Side-chain substitutions in a nanobody against a Nudix hydrolase domain-containing protein

The target is a Nudix hydrolase domain-containing protein from Actinomycetes.

Target sequence: MEPLAAEVWVIDPACTHVLLVRHRWRGWVPPGGKVEPGETPRAAASRELVEETGVWAELLPVPAAVSVRSYRADWSPTLGLSYAAIVDRDVPLDGQSGQPPRWFDLGEEWESVFPEDRGRIRAHVRRLAAGRSGAAC

Starting nanobody, numbered sequentially along the chain: QGQLVESGGGLVQPGGSLRLSCADAGSSFAINSLAWYRQAPGKERELVARISPEDDTNYADFVKGRFTISRDNAKSTLYLQMNSLKPEDTAMYYCARFSTENFIQRVYWGQGTRVTVSA

A model of the two together, with the target as the first chain:
């Protein structure tokens, strides 16, 4: 179902921080955007990550989450796929105008029209810690 | 394991050229993305150019057309050919290796080589 969006939850190896970008209407959100014609959601997530943050990272094999959200003016739903990537906080960020990236502590609140994101990301981080022998976390 | 060692920096006149080299003692050179970054005094470190394992290149807007990134997998060496140098190119230039280790993207930095462009 269109529209389709893809985003990346970028987590540091200690699983204490998430990388977010500033959106003029939505506040702090994961890097992401619309899936373009002829593009898979995974390819779109990778492309948007690079465009918005300057980070090239391998996404984990399985999407972290799926969501349906109605934030468009016509109330039409958007199907979103959330991927995850593990990136050392030393990796440089390219904070181009419009959406400067920032690392947020997962215990910190941030301004967003999607307040549920923090809880969803924290739950995923806990699953990463439990299911992988400390690969991240 | 693996150290990154930059060389080739120096003092050059405007319009001049330099070739920077970065020797990578680490294994798996050919499968990593590599990049040159620079940092001028009082400024943030910024991307100059990046090259993927597939030799796809990406250049910052300010250097496109003047600089060429390349690599030699047999010598495990990354290069930056810098032509038509300008005073604003004056900076410390750093080699970076991006590797994925158990799905963790990491960056490894060299110590940098200084480029000074002045009359």
């Amino acid at each position: 179902m269109e529209p389709l969006a893809a985003e990346v939850w970028v987590i540091d190896p200690a699983c204490t921080h998430v990388l977010l970008v500033r959106h003029r209407w939505r506040g702090w959100v994961p890097p992401g955007g619309k899936v373009e014609p002829g593009e898979t959601p995974r390819a779109a997530a990778s492309r948007e990550l690079v465009e918005e943050t300057g980070v090239w990272a391998e996404l984990l094999p399985v999407p972290a989450a799926v969501s349906v959200r109605s934030y468009r003016a016509d109330w039409s739903p958007t199907l979103g796929l959330s991927y995850a990537a593990i990136v050392d906080r030393d990796v440089p960020l390219d904070g181009q105008s419009g959406q400067p990236p920032r690392w947020f502590d997962l215990g910190e609140e941030w301004e967003s029209v999607f307040p549920e994101d923090r809880g969803r990301i924290r739950a995923h981080v806990r699953r990463l810690a439990a299911g992988r022998s400390g690969a991240a976390c | 394991q693996g150290q990154l060692v930059e060389s080739g920096g120096g003092l050059v006149q405007p319009g001049g050229s330099l070739r920077l080299s970065c020797a990578d003692a680490g294994s798996s050179f050919a499968i990593n993305s590599l990049a040159w970054y620079r940092q001028a005094p009082g400024k943030e470190r910024e991307l100059v150019a990046r090259i993927s394992p597939e030799d796809d290149t990406n250049y910052a807007d300010f250097v496109k057309g003047r600089f060429t990134i390349s690599r030699d997998n047999a010598k495990s060496t990354l290069y930056l050919q810098m032509n038509s140098l300008k005073p604003e190119d004056t900076a410390m230039y750093y080699c970076a290796r991006f590797s994925t280790e158990n799905f963790i993207q990491r960056v490894y930095w060299g110590q940098g080589t200084r480029v000074t462009v002045s009359a």

All structures and outcomes here are predicted by a model rather than measured, so real binding may differ.

1. The starting nanobody is the first parent, and S33->V in its CDR1 leaves computed binding about the same. Serine has no lasting contact with the target, whereas valine rests against target W56, and binder V107 also reaches target P92. These added nonpolar contacts bring no clear benefit, so the parent keeps serine.

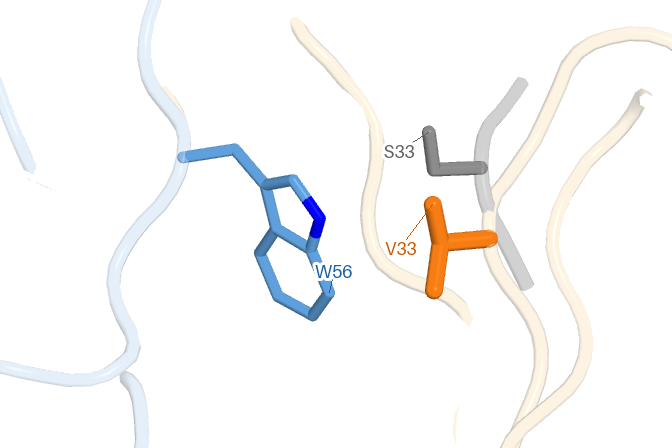
S33->V beside target W56, with the old side chain gray, the new one orange and target residues blue. These views use one predicted model apiece and draw its polar contacts as dashes; a bond that most other predictions lack is treated as absent in the text.

2. V107->W in CDR3 is predicted to weaken binding greatly. Valine fits against target D90, V91 and P92, but with tryptophan the nanobody cannot be placed reliably on the target. There are no trustworthy new contacts to read, though the bulky indole ring may simply need more room than this loop offers. V107 stays.

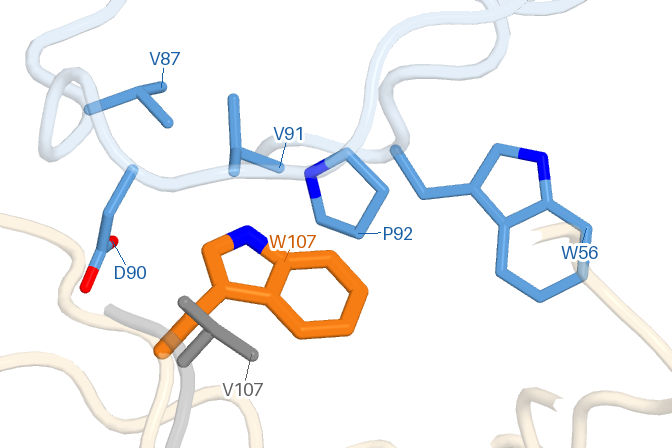
V107->W among target W56, V87, D90, V91 and P92.

3. With I104->F and V107->Y together in CDR3, computed binding goes down sharply. In the parent, I104 lies against target P13 and I86, and V107 against the loop from target D90 to P92. The variant has no dependable binding arrangement. Crowding at binder position 107 would fit both this trial and trial 2, but F104 may also contribute. Neither substitution is kept.

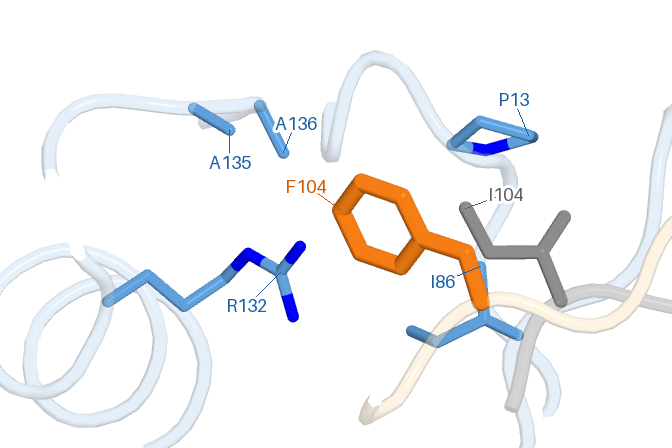
I104->F with target P13, I86, R132, A135 and A136.

4. N58->K in CDR2 is predicted to strengthen binding. Asparagine only grazes target W56, while the longer, positively charged lysine forms a salt bridge with target D94, the likely source of the gain. Elsewhere, binder N102 gains a hydrogen bond to the backbone of target G134, binder Q105 settles against target W56, and binder V107 meets target P92. This variant becomes the parent.

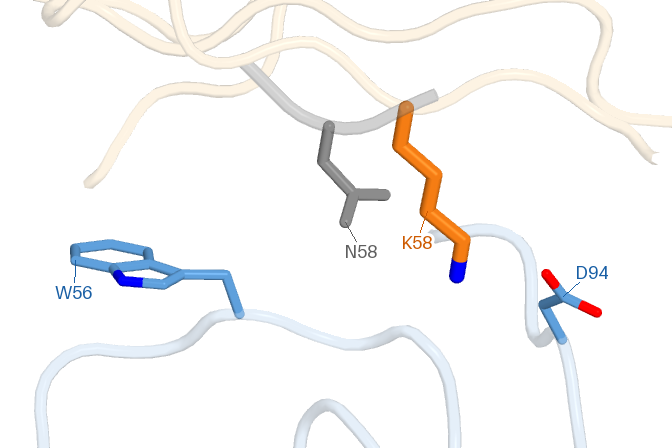
N58->K near target W56 and D94.

5. Combining K58->Y in CDR2 with T100->V in CDR3 is predicted to destabilize the complex severely. Tyrosine leans on target W56 but gives up the salt bridge to target D94. Valine sits against target E58, which threonine only brushes. Binder N102 picks up target A135, while binder Q105 loses its packing against target W56. The missing charge pair is a plausible cause, although the two substitutions cannot be separated. The parent is unchanged.

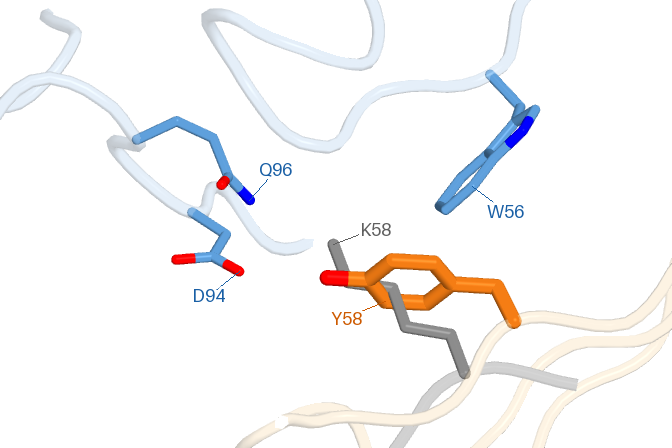
K58->Y with target W56, D94 and Q96.

6. A variant carrying R50->H in CDR2 is predicted to bind worse. Arginine makes only light contact with target G54 and W56, whereas histidine both lies against W56 and hydrogen-bonds to it. However, packing is lost between binder Q105 and target W56, and between binder V107 and target P92. The local gain seems to come at the expense of the CDR3 fit, and R50 is retained.

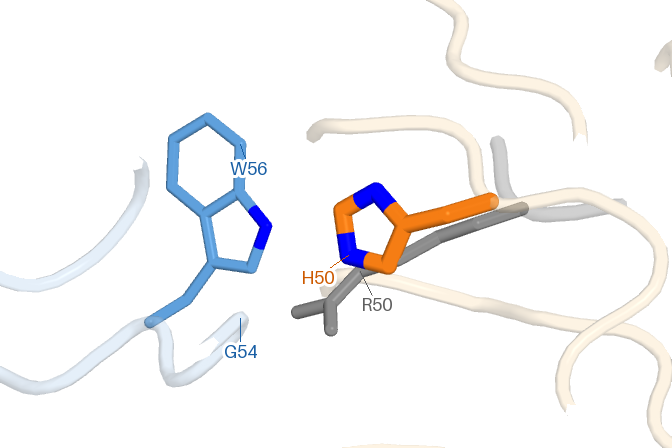
R50->H beside target G54 and W56.

7. Pairing R50->L in CDR2 with I104->L in CDR3 sends computed binding far down. The parent's R50 skims target G54 and W56, and its I104 contacts target I86. One substitution removes a charge and the other moves a side-chain branch point, but the modelled complex is too uncertain for contacts to show which matters. Both are dropped.

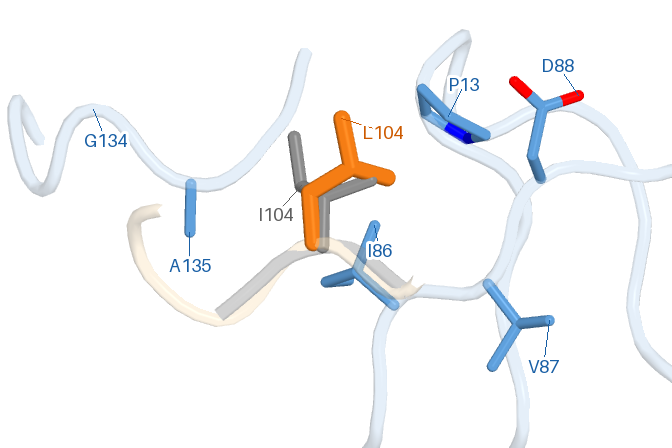
I104->L among target P13, I86, V87, D88, G134 and A135.

8. K58->R in CDR2 and R106->T in CDR3 are together predicted to weaken binding. R58 keeps the positive charge yet loses the salt bridge to target D94, merely brushing target V50, G54 and W56. T106 still touches target D88 but cannot replace arginine's salt bridge there. Binder R50 gains a hydrogen bond to the backbone of target G54, while binder N102 loses its bond to target G134 and binder Q105 its packing against target W56. Either broken charge pair could explain the decline, and the parent stands.

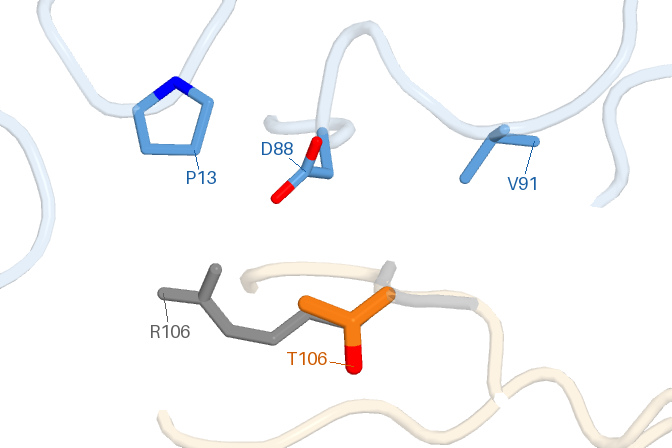
R106->T with target P13, D88 and V91.

9. When CDR3 takes I104->V and V107->I, computed binding goes down. V104 keeps the contact with target I86 and adds P13 and A135, while I107 meets the same target residues as valine: D90, V91 and P92. Binder F98, however, loses target P92. Even shifting one carbon between these positions may disturb neighbouring packing, so neither substitution is carried forward.

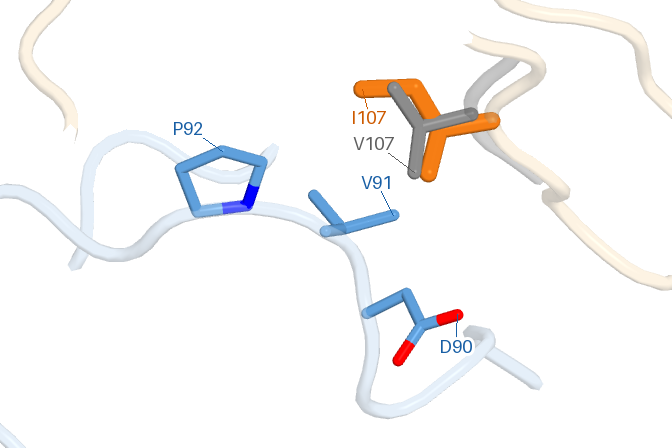
V107->I beside target D90, V91 and P92.

10. F98->I in CDR3 is predicted to destabilize the complex greatly. The phenyl ring covers target V91 and P92, whereas isoleucine makes no persistent contact. Binder V107 also loses target P92, and binder N102 its hydrogen bond to target G134. Hydrophobicity alone appears insufficient here, since the reach or flat shape of the ring probably matters. F98 remains.

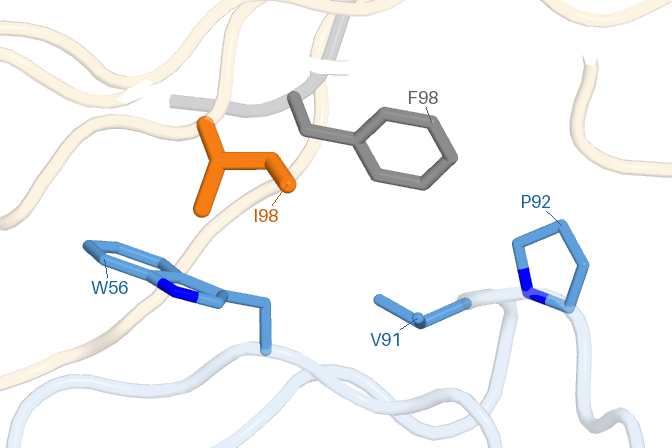
F98->I near target W56, V91 and P92.

11. With F103->L and R106->S in CDR3, the nanobody is predicted to bind worse. Leucine keeps phenylalanine's contacts with target E58 and L60 but misses P61. Serine replaces the salt bridge to target D88 with a hydrogen bond, and binder R50 gains one to the backbone of target G54. The new bonds apparently fail to offset the lost charge pair, the reduced packing, or both. The parent is retained.

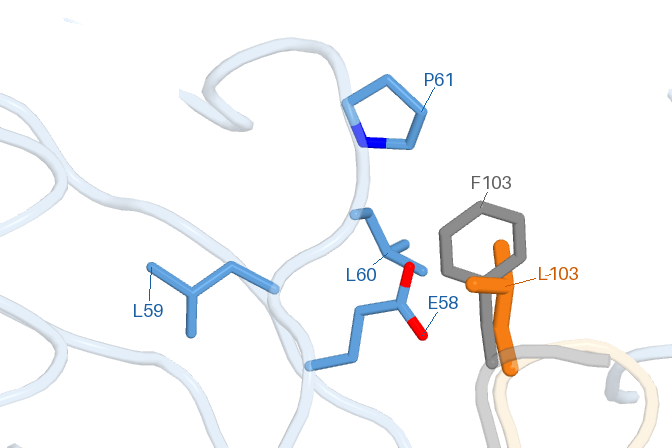
F103->L alongside target E58, L59, L60 and P61.

12. S33->V in CDR1 plus S52->T in CDR2 is predicted to stabilize the complex. Neither serine holds a contact with the target, but both of the larger, branched replacements rest against target W56. Binder N102 loses its hydrogen bond to target G134. Since V33 alone makes little difference in trial 1, on an earlier parent, the gain may come from T52 or from the pair covering the indole together. Both enter the parent.

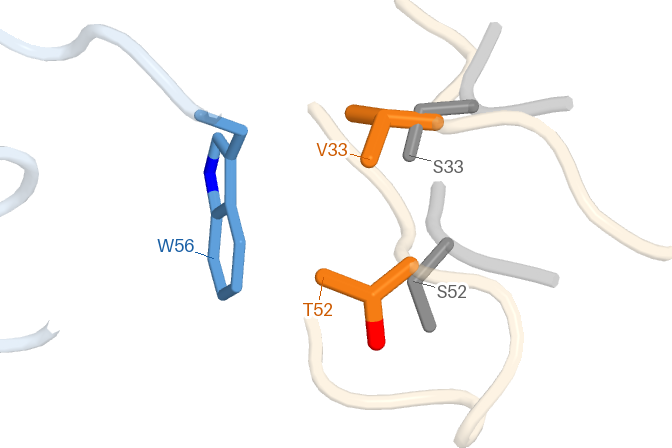
S33->V and S52->T beside target W56.

13. R50->F and T52->Y, both in CDR2, are predicted to weaken binding by a wide margin. In the parent, both positions contact target W56. Tyrosine maintains that contact, but phenylalanine lies against target G54 instead, and binder T100 gains target E58. These modest shifts do not explain so large a loss, though crowding by the rings or removal of the charge might. The parent keeps R50 and T52.

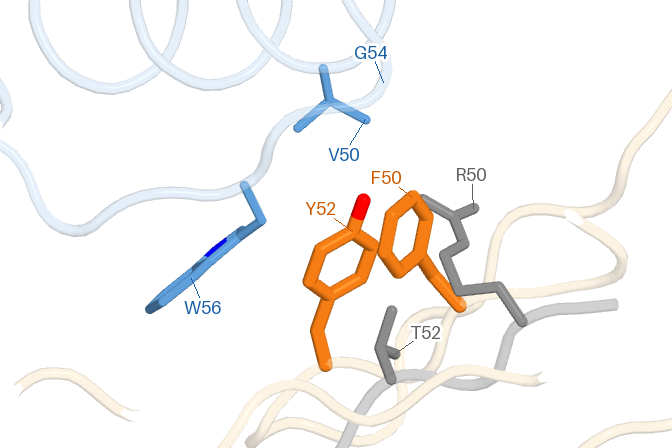
R50->F and T52->Y with target V50, G54 and W56.

14. With N32->S in CDR1 and Q105->L in CDR3, computed binding goes up. Binder position 32 has no stable target contact before or after. Leucine gives up glutamine's packing against target W56 and the hydrogen bond to its backbone, keeps target A57 and V87, and adds V91. The main-chain hydrogen bonds to target I86 and D88 persist. A nonpolar side chain plausibly suits these nonpolar neighbours better, although its effect is not isolated from that of S32. The double variant becomes the parent.

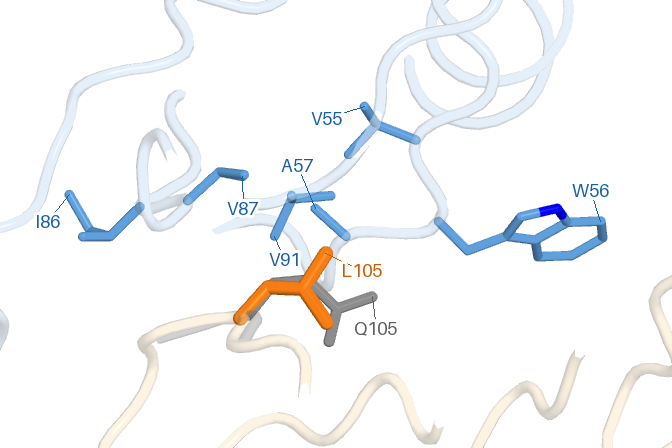
Q105->L among target V55, W56, A57, I86, V87 and V91.

15. The CDR3 pair T100->S and L105->I is predicted to destabilize the complex. Serine rests against and hydrogen-bonds to target E58, which threonine scarcely reaches. Isoleucine preserves the main-chain bonds and the contacts with target A57 and V87, but loses V91. Binder R50 and T52 also lose target W56, and binder V107 loses target P92. Branching nearer the backbone at position 105 may alter how the nanobody sits, though S100 could share responsibility. Neither is adopted.

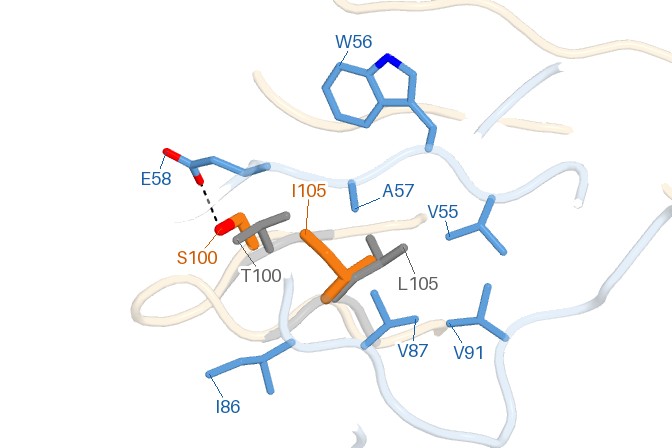
L105->I and T100->S with target W56, A57, E58, I86, V87 and V91.

16. F103->Q in CDR3 leaves predicted binding essentially unchanged. Phenylalanine contacts target L60 and P61, while glutamine retains only L60. The ring therefore seems dispensable in this parent, which hints that the loss in trial 11 owes more to R106->S. With no clear gain, F103 stays.

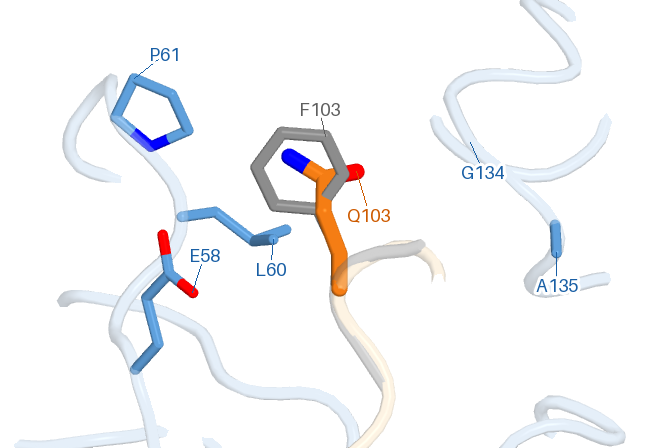
F103->Q near target E58, L60, P61, G134 and A135.

17. After R106->I in CDR3, the nanobody is predicted to bind worse. Arginine's salt bridge to target D88 gives way to glancing contacts with target D88 and V91. This single substitution agrees with the threonine and serine variants of trials 8 and 11, supporting the inference that the charge pair matters. R106 is kept.

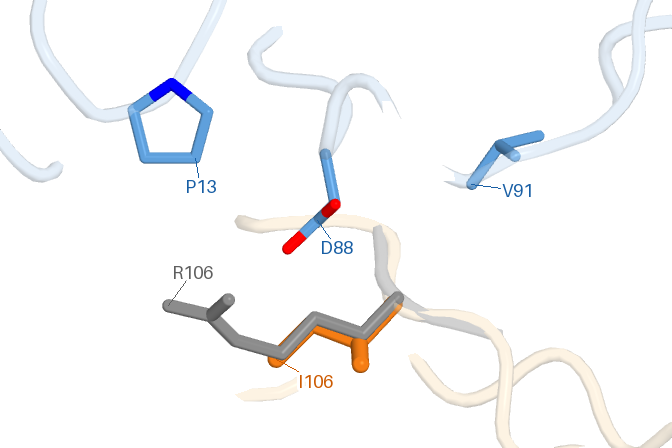
R106->I beside target P13, D88 and V91.

The best design overall is the parent from trial 14. It carries N32->S, S33->V, S52->T, N58->K and Q105->L, has a confidently modelled interface, and is predicted to bind far better than the starting nanobody.

Final sequence: QGQLVESGGGLVQPGGSLRLSCADAGSSFAISVLAWYRQAPGKERELVARITPEDDTKYADFVKGRFTISRDNAKSTLYLQMNSLKPEDTAMYYCARFSTENFILRVYWGQGTRVTVSA

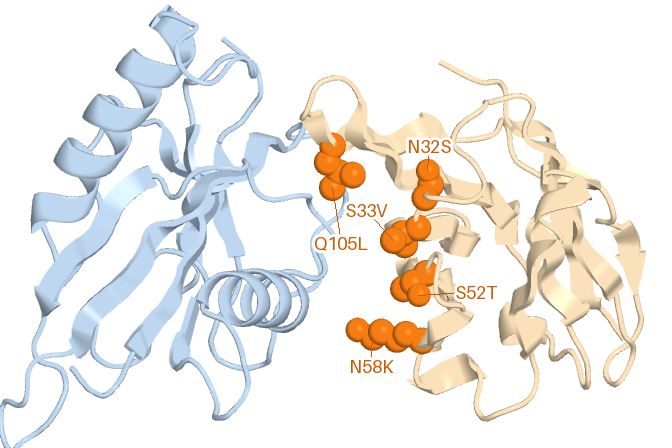
The whole final complex, with the target pale blue, the binder pale orange and side chains that differ from the start as orange spheres.

The predictions favor a binder whose CDR3 hydrogen-bonds through the backbone of position 105 to target I86 and D88, with closely fitted nonpolar side chains around it. On the binder, that means leucine at 105 for target A57, V87 and V91, isoleucine at 104 for target P13 and I86, and phenylalanine at 98 and valine at 107 for target V91 and P92. Framework residues Y37 and W109 also cover target P92.

Around this core, the predictions favor the binder's small, branched V33 and T52, together with R50, against target W56. They also favor salt bridges from binder K58 to target D94 and from binder R106 to target D88. Binder position 103 is more tolerant, accepting glutamine as well as phenylalanine.

The binder changes they disfavor are a large ring at 107, isoleucine in place of the ring at 98, histidine at 50 and an uncharged residue at 106. On the weaker evidence of paired substitutions, it is also best to avoid aromatic rings at both 50 and 52, isoleucine at 105, and replacing K58, even with arginine.